# An antibody Fv against a Halorubraceae DUF7344 protein

A helical phenylalanine, flanked in sequence by two aspartates, marks this site on a DUF7344 domain-containing protein from Halorubraceae. Nearby lie the N-terminal helix and strands bearing charged side chains. All structures and outcomes here are computed, and no affinity has been measured.

Target: MTSQGLDACLELVADRRRRRIVRELRQTKDGEITVEALVDRLHDSEWAREDDSHLERDRIALHLHHNHLPKMADFDVVEYDADSGTVRYRPHERLEAILDSLPEESIPPSP

Starting Fv: VH: QVQLVQSGAEVVKPGASVKVSCKASGYTFLFGAMHWVRQAPGQGLEWIGSIRTAFGEANYAQKFQGRATLTVDTSISTAYMELSRLRSDDTAVYYCTRPTNNLSSNFRVWGKGTTVTVSS VL: DIVMTQTPLSLSVTPGQPASISCKSSQSLLKSGGYTDLSWYLQKPGQSPQSLIYKVSNRVSGVPDRFSGSGSGTDFTLKISRVEAEDVGVYYCGQSIGDVYTFGSGTKVEIK

The two are predicted to dock like this:
């Protein structure tokens, strides 16, 4: 992997929400999922926890459509069709290796 | 506004290699992928492969695996296609092409093509 | 690889008359998100290909409304309601299932 390719990987994985999106996409059959289904998965996770007590589905969809999915598509890590609301993950071995080497995201400890 | 400017015509001998260039302008070259398609005289379109520009990683049609090499030089916004061990049936016009933005596999922008003639 | 079969291979059309081109794929082009990424291209004599239709039926900006696309699954059609002299060239369908791109063999449209 070139220095340029590493920089692209690091730019994508620097955002914690984008890291979760990649993990969700990796778990889907053939890497394809509707944005609606992705919203459901993210809504049920810590991804939805923000300064607003929990993000509504419309807010999650807004983040996906206007921020994360366009950025990932710019790097050709996804094909993103806003009209049909479909995302297809384009696997990248180096990106996934970097993700797998990162510490798990923090979660509150159980009492 | 988006333009793909290809290198000039090539005449090469069987067994040699050829390297075609495609200089991009009018968009952020680092984003997306560059595709290569060829067309033999009187024949249809044939996809060779694509390269994800930011990663420098290529995907090839099975027919070209092991003979085609796709690379990019982001410092000069240029993609390259090299084809080795040339045969007479590799005589074709070679196009670089790309889809627009994150939406579609539809090739919206095409270079003018580079004629490669393989002749003894 | 998905094979794309176009018919007819050649059309000779009186100006102002309709033309219809068929494209059949060896497998369904329907993606799991419920959309189909089937494109039509025109290559005019001496030119690079140009895109006409994307996602089965959407005209690229600037493409005249006499061009229309339709179809689903494995069967797709491009129609030209009234062929004009500028429509002469070779038409190709194209698809990208599995990140492997294949094109139809082409349909040459000529004016009688």
């Amino acid at each position: 992997m070139t220095s340029q390719g590493l920089d692209a990987c690091l730019e994508l994985v620097a955002d914690r929400r984008r890291r979760r999106i990649v993990r969700e996409l990796r778990q889907t059959k053939d890497g394809e999922i509707t944005v609606e289904a992705l919203v459901d998965r993210l809504h049920d996770s810590e991804w939805a926890r923000e300064d607003d007590s929990h993000l509504e589905r419309d807010r999650i969809a807004l983040h996906l459509h206007h921020n994360h999915l366009p950025k990932m598509a710019d790097f050709d890590v996804v094909e993103y069709d806003a009209d049909s609301g479909t995302v297809r993950y384009r696997p990248h071995e180096r990106l996934e290796a970097i993700l797998d080497s990162l510490p798990e995201e923090s979660i509150p400890p159980s009492p | 506004q988006v333009q793909l400017v290809q290198s000039g015509a090539e005449v090469v001998k069987p067994g040699a290699s050829v390297k075609v260039s495609c200089k991009a302008s009018g968009y952020t070259f680092l984003f997306g992928a560059m595709h290569w398609v060829r067309q033999a005289p009187g024949q249809g379109l044939e996809w060779i492969g694509s390269i994800r520009t930011a990663f420098g990683e290529a995907n090839y049609a099975q027919k070209f695996q092991g003979r085609a090499t796709l690379t990019v030089d982001t410092s000069i916004s240029t993609a390259y296609m090299e084809l080795s061990r040339l045969r007479s049936d590799d005589t074709a016009v070679y196009y670089c092409t790309r889809p627009t933005n994150n939406l579609s596999s539809n090739f919206r922008v095409w270079g003018k093509g580079t004629t490669v003639t393989v002749s003894s | 690889d998905i094979v794309m079969t176009q018919t007819p291979l050649s059309l000779s059309v009186t100006p102002g008359q309709p033309a219809s081109i068929s494209c059949k794929s060896s497998q369904s082009l329907l993606k799991s998100g419920g959309y189909t990424d089937l494109s039509w291209y025109l290559q005019k004599p001496g030119q690079s290909p140009q895109s006409l239709i994307y996602k089965v039926s959407n005209r690229v900006s600037g493409v005249p409304d006499r061009f229309s696309g339709s179809g689903s699954g494995t069967d797709f059609t491009l129609k030209i309601s009234r062929v004009e002299a500028e429509d002469v060239g070779v038409y190709y369908c194209g698809q990208s299932i599995g990140d492997v791109y294949t094109f139809g063999s082409g349909t040459k449209v000529e004016i009688k």

Numbering is sequential along each chain. Antibody residues are marked heavy or light, and unmarked residues belong to the target. Each variant is compared with its parent, the best design so far.

## 1. Heavy Leu103Ser + light Thr36Asn + light Asp99Gly

Heavy Leu103 (CDR-H3) packs against Asp81, and light Thr36 (CDR-L1) makes no steady contact. Light Asp99 (CDR-L3) forms salt bridges with Arg88 and Arg90, close to Glu79.

The variant shows a predicted loss of affinity. No reliable pose emerges. Losing the salt bridges or the leucine's bulk could be responsible.

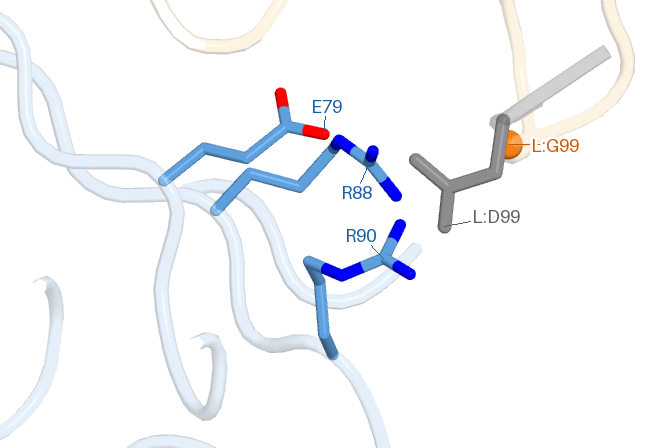
Light Asp99Gly near Glu79, Arg88 and Arg90, with the old side chain gray, the new orange and target residues blue. Here and below, any dashes link polar atoms that lie close in one sampled model; the text counts only contacts that most of the models share.

## 2. Light Lys31Arg

Light Lys31 (CDR-L1) rests against Glu32 and pairs with Glu79, near the like charge of Arg88.

After the substitution, predicted affinity is about the same. The arginine stays near Arg88 but loses both glutamate contacts. A new hydrogen bond from light Ser32 to Asp30 may compensate.

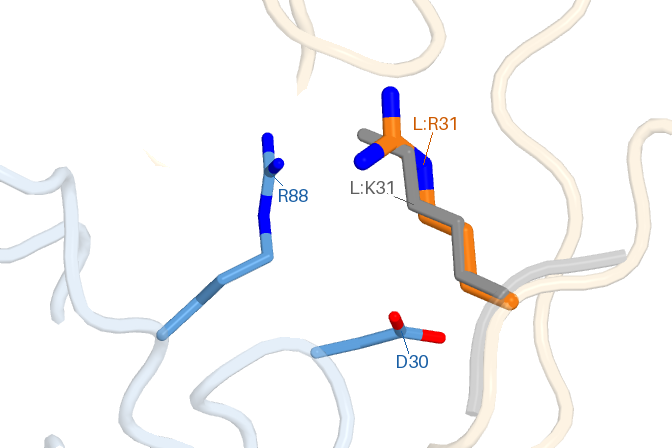
Light Lys31Arg with Asp30 and Arg88, the parent laid onto the new pose.

## 3. Heavy Ala54Thr

Heavy Ala54 (CDR-H2) sits against Phe75.

Modelled binding strength seems lower than the parent's, and the Fv cannot be placed with confidence. A branched, polar side chain may fit poorly where a methyl group meets the ring.

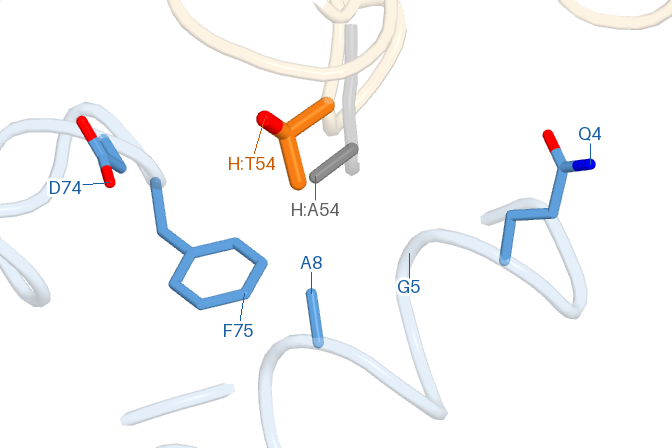
Heavy Ala54Thr among Gln4, Gly5, Ala8, Asp74 and Phe75.

## 4. Heavy Phe55Met + heavy Leu103His + light Asp99Tyr

Heavy Phe55 (CDR-H2) nestles among Ala8, Cys9, Phe75, Val77 and His92. Heavy Leu103 touches Asp81, and light Asp99 pairs with Arg88 and Arg90.

With these substitutions, the target is predicted to be engaged less well. The pose is uncertain. Methionine may fill the largely hydrophobic pocket less well than a ring, but the other two changes could equally matter.

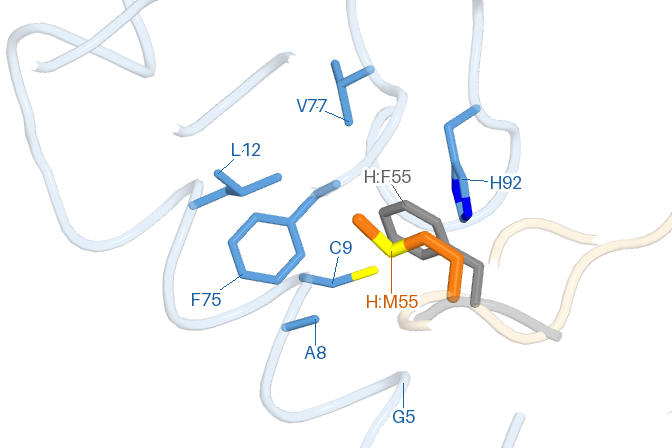
Heavy Phe55Met with Ala8, Cys9, Leu12, Phe75, Val77 and His92.

## 5. Heavy Asn102Leu + light Gly33Leu + light Asp37Tyr

Heavy Asn102 (CDR-H3) touches Ala73. In CDR-L1, light Gly33 grazes Glu32, Thr34 and Thr86, while light Asp37 has no steady partner.

The result is a predicted affinity gain, and this variant becomes the parent. Heavy Leu102 makes a backbone hydrogen bond with Tyr80. Light Leu33 packs against Glu32 and Ile33, its backbone bonding to Glu32. Light Tyr37 hydrogen-bonds to Glu32 and leans on Arg88. Fuller coverage of the strands plausibly outweighs lost heavy-chain contacts with Gln4, though no single substitution can be credited.

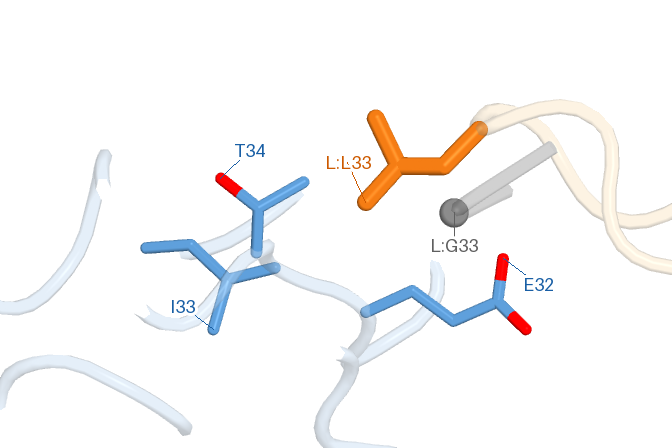
Light Gly33Leu with Glu32, Ile33 and Thr34, the parent laid onto the new pose.

## 6. Heavy Ala33Ser

Heavy Ala33 (CDR-H1) only brushes Asp76.

After this change, computed affinity is higher, and the serine is carried forward. It hydrogen-bonds to Asp76, which loses a salt bridge to heavy Arg52. Heavy Leu103 also gains packing against Thr86 and Arg88. The hydroxyl probably helps by giving the carboxylate a partner with little added bulk.

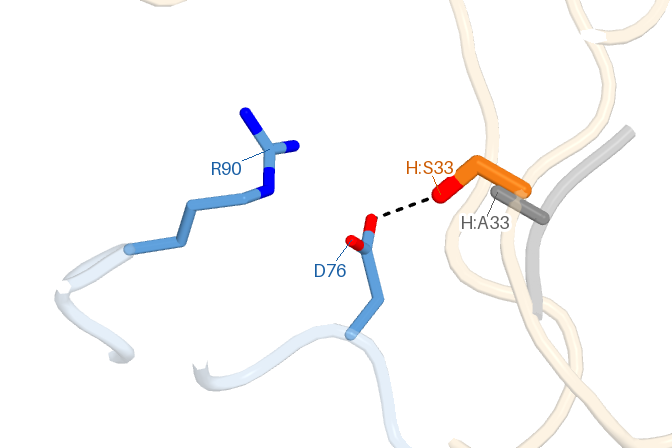
Heavy Ala33Ser beside Asp76 and Arg90.

## 7. Heavy Leu103Ser

Heavy Leu103 now lies across Glu79, Asp81, Thr86 and Arg88.

Predicted binding seems weaker than the parent's. The serine hydrogen-bonds to Glu79 but gives up the packing. Even this charged surface apparently rewards a nonpolar side chain, which can cover the carbon portions of its residues.

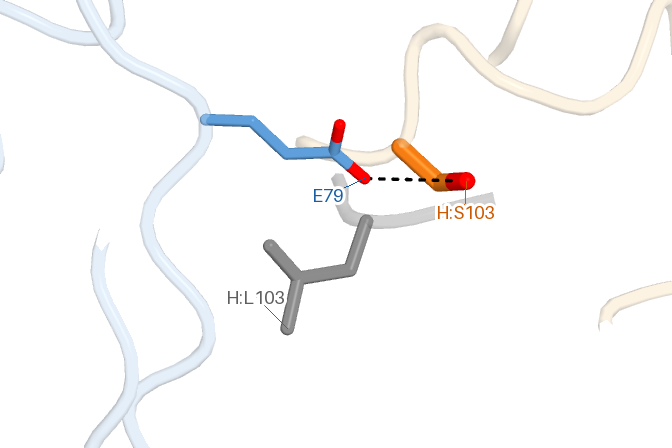
Heavy Leu103Ser with Glu79, the parent laid onto the new pose.

## 8. Heavy Thr53Lys + heavy Gly56Glu + heavy Leu103Ser

In CDR-H2, the backbone of heavy Thr53 bonds to Gln4, which heavy Gly56 scarcely reaches. Heavy Leu103 covers the same four residues as before.

With all three in place, modelled engagement is worse than the parent's. Heavy Lys53 keeps the backbone bond and heavy Glu56 packs against Gln4, but heavy Ser103 merely skims Tyr80. Heavy Ser33 also loses its bond to Asp76. Leu103Ser, already unfavorable alone, may suffice to explain the decline.

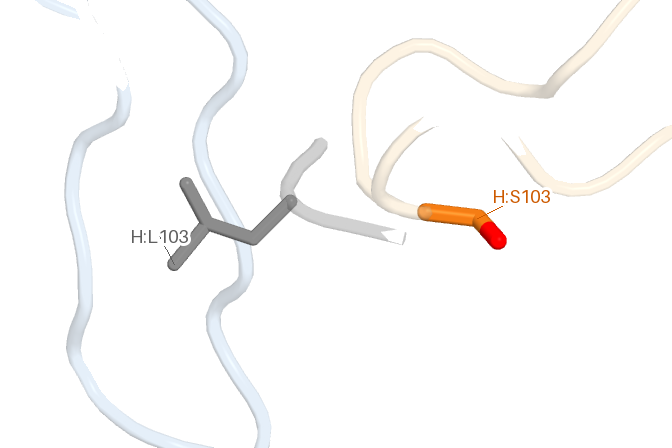
Heavy Leu103Ser, the parent laid onto the new pose, with no target residue close enough to draw.

## 9. Light Lys31Ile

Light Lys31 hydrogen-bonds to the Asp30 backbone and packs against Asp30 and Glu32, still near Arg88.

This variant gives a large predicted loss of affinity, with no dependable pose. Since arginine is tolerated, this acidic stretch probably needs a long, positively charged hydrogen-bond donor, which isoleucine is not.

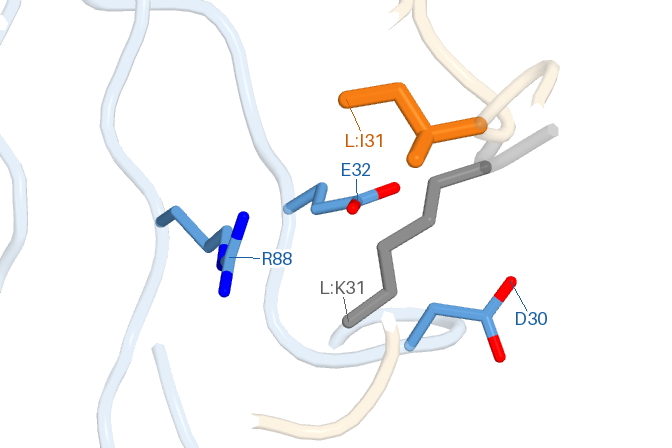
Light Lys31Ile near Asp30, Glu32 and Arg88.

## 10. Heavy Leu30Arg + heavy Phe31Tyr + heavy Gly56Glu

In CDR-H1, heavy Leu30 grazes Gln4 and Asp74, and heavy Phe31 rests on Asp74. Heavy Gly56 has only slight contact with Gln4.

After these substitutions, predicted affinity is much higher, making this the new parent. Heavy Arg30 forms a salt bridge with Glu11 and lies against Phe75, while heavy Tyr31 stays on Asp74. Heavy Glu56 hydrogen-bonds to Thr2 and packs against Thr2 and Gln4, and heavy Phe55 now reaches Leu12. Two backbone bonds to Gln4 disappear. A broader grip on the N-terminal helix is the likely benefit, although individual contributions are unresolved.

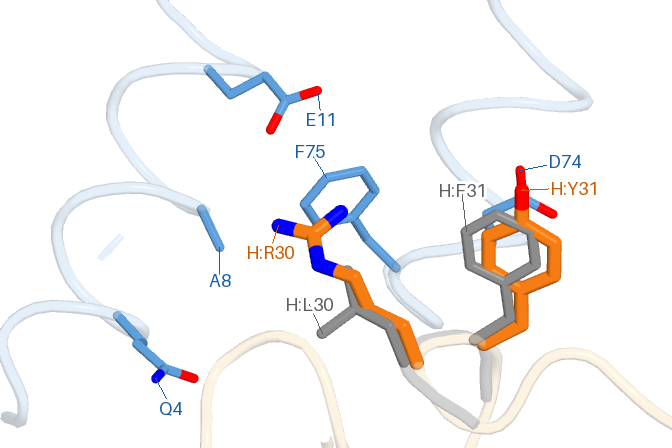
Heavy Leu30Arg + heavy Phe31Tyr with Gln4, Ala8, Glu11, Asp74 and Phe75.

## 11. Heavy Ser33Asn + heavy Arg52Asn + heavy Leu102Arg

Heavy Ser33 bonds to Asp76, and heavy Leu102 now hardly touches Glu79. Heavy Arg52 (CDR-H2) packs against Asp76, Arg90 and His92 and bonds to the backbones of Arg90 and Pro91.

Computed binding strength seems lower than the parent's. Heavy Asn33 keeps the Asp76 bond, and heavy Arg102 just brushes Glu79 and Tyr80. Heavy Asn52 bonds only to the Phe75 backbone, so losing the arginine's reach is the likeliest cause.

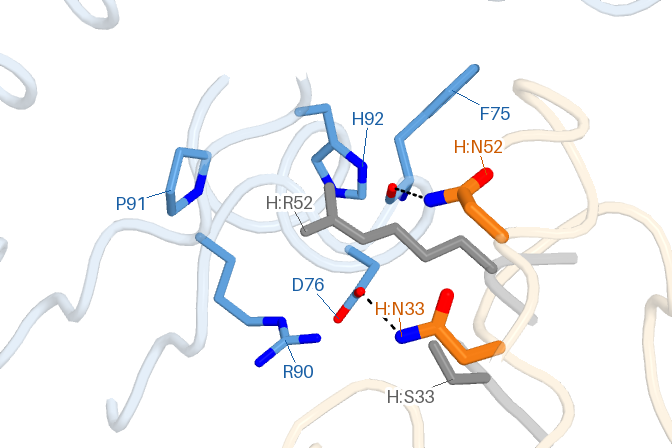
Heavy Arg52Asn + heavy Ser33Asn with Phe75, Asp76, Arg90, Pro91 and His92.

## 12. Heavy Leu102Arg + light Lys31Arg + light Ser96Asn

Heavy Leu102 skims Glu79, light Lys31 holds Asp30 and Glu32, and the backbone of light Ser96 (CDR-L3) bonds to Arg88.

With these changes, the target is predicted to be engaged about as well as by the parent, which is retained. Heavy Arg102 forms salt bridges with Asp81 and Asp83. Light Arg31 keeps the lysine's contacts and adds a salt bridge to Glu32, and light Asn96 preserves the backbone bond. The contacts do not explain why the added ion pairs bring no gain.

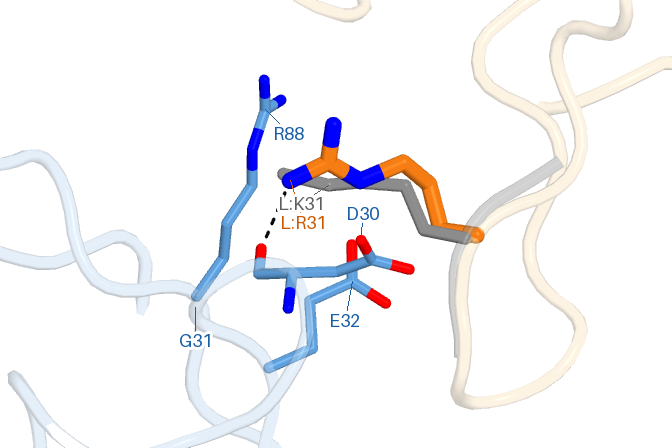
Light Lys31Arg with Asp30, Gly31, Glu32 and Arg88.

## 13. Heavy Tyr31Asn + heavy Gly32Ser + heavy Phe55Tyr

Heavy Tyr31 packs against Asp74, and heavy Gly32 (CDR-H1) bonds to it backbone to backbone. Heavy Phe55 contacts Ala8, Cys9, Leu12, Phe75, Val77 and His92.

Predicted affinity falls sharply, and no convincing pose is found. A hydroxyl may be unwelcome in the pocket, or the CDR-H1 changes may disturb the fit at Asp74.

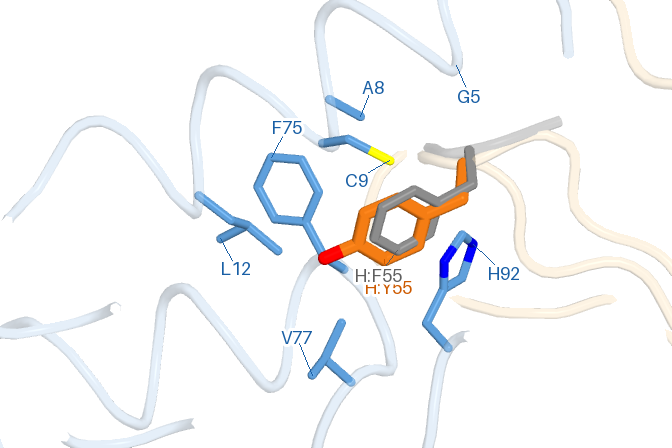
Heavy Phe55Tyr, laid onto the parent's pose, with Ala8, Cys9, Leu12, Phe75, Val77 and His92.

## 14. Heavy Phe55His + heavy Leu102Ile + heavy Leu103Glu

Heavy Phe55 occupies the same pocket, heavy Leu102 grazes Glu79, and heavy Leu103 lies against Arg88.

After these substitutions, modelled affinity is much lower and the pose is unresolved. Histidine brings polarity to the pocket, and glutamate may be repelled by Glu79 and Asp81. Either could contribute.

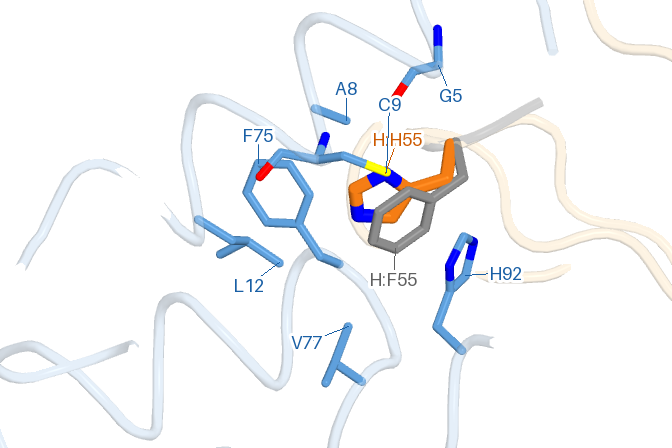
Heavy Phe55His, laid onto the parent's pose, with Ala8, Cys9, Leu12, Phe75, Val77 and His92.

## The best design

Variant 10, which carries the substitutions of variants 5 and 6, is best overall. Its predicted binding is far better than the starting Fv's, with moderate confidence in the interface.

Final Fv: VH: QVQLVQSGAEVVKPGASVKVSCKASGYTFRYGSMHWVRQAPGQGLEWIGSIRTAFEEANYAQKFQGRATLTVDTSISTAYMELSRLRSDDTAVYYCTRPTNLLSSNFRVWGKGTTVTVSS VL: DIVMTQTPLSLSVTPGQPASISCKSSQSLLKSLGYTYLSWYLQKPGQSPQSLIYKVSNRVSGVPDRFSGSGSGTDFTLKISRVEAEDVGVYYCGQSIGDVYTFGSGTKVEIK

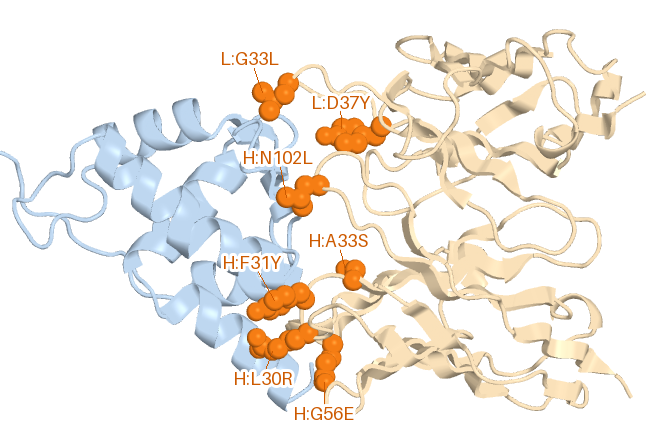
The final complex, target pale blue and Fv pale orange, with substituted side chains as orange spheres.

## What this target wants

Around Phe75, the predictions favor a small alanine at heavy 54 and phenylalanine at heavy 55, though the latter is never replaced alone. Asp76 suits a small hydrogen-bond donor at heavy 33, and the Arg90 to His92 loop appears to suit a long arginine at heavy 52. Heavy Arg30, Tyr31 and Glu56 are favored as a set, reaching Glu11, Asp74 and Thr2.

Toward the strands, the predictions favor leucine at heavy 103 against Arg88, and lysine or arginine at light 31 beside Asp30 and Glu32. Bulky light Leu33 and Tyr37, introduced with heavy Leu102, extend that coverage.

The clearest things to avoid are threonine at heavy 54, serine at heavy 103 and isoleucine at light 31, each predicted to weaken binding by itself. Extra salt bridges are no guarantee of a predicted gain.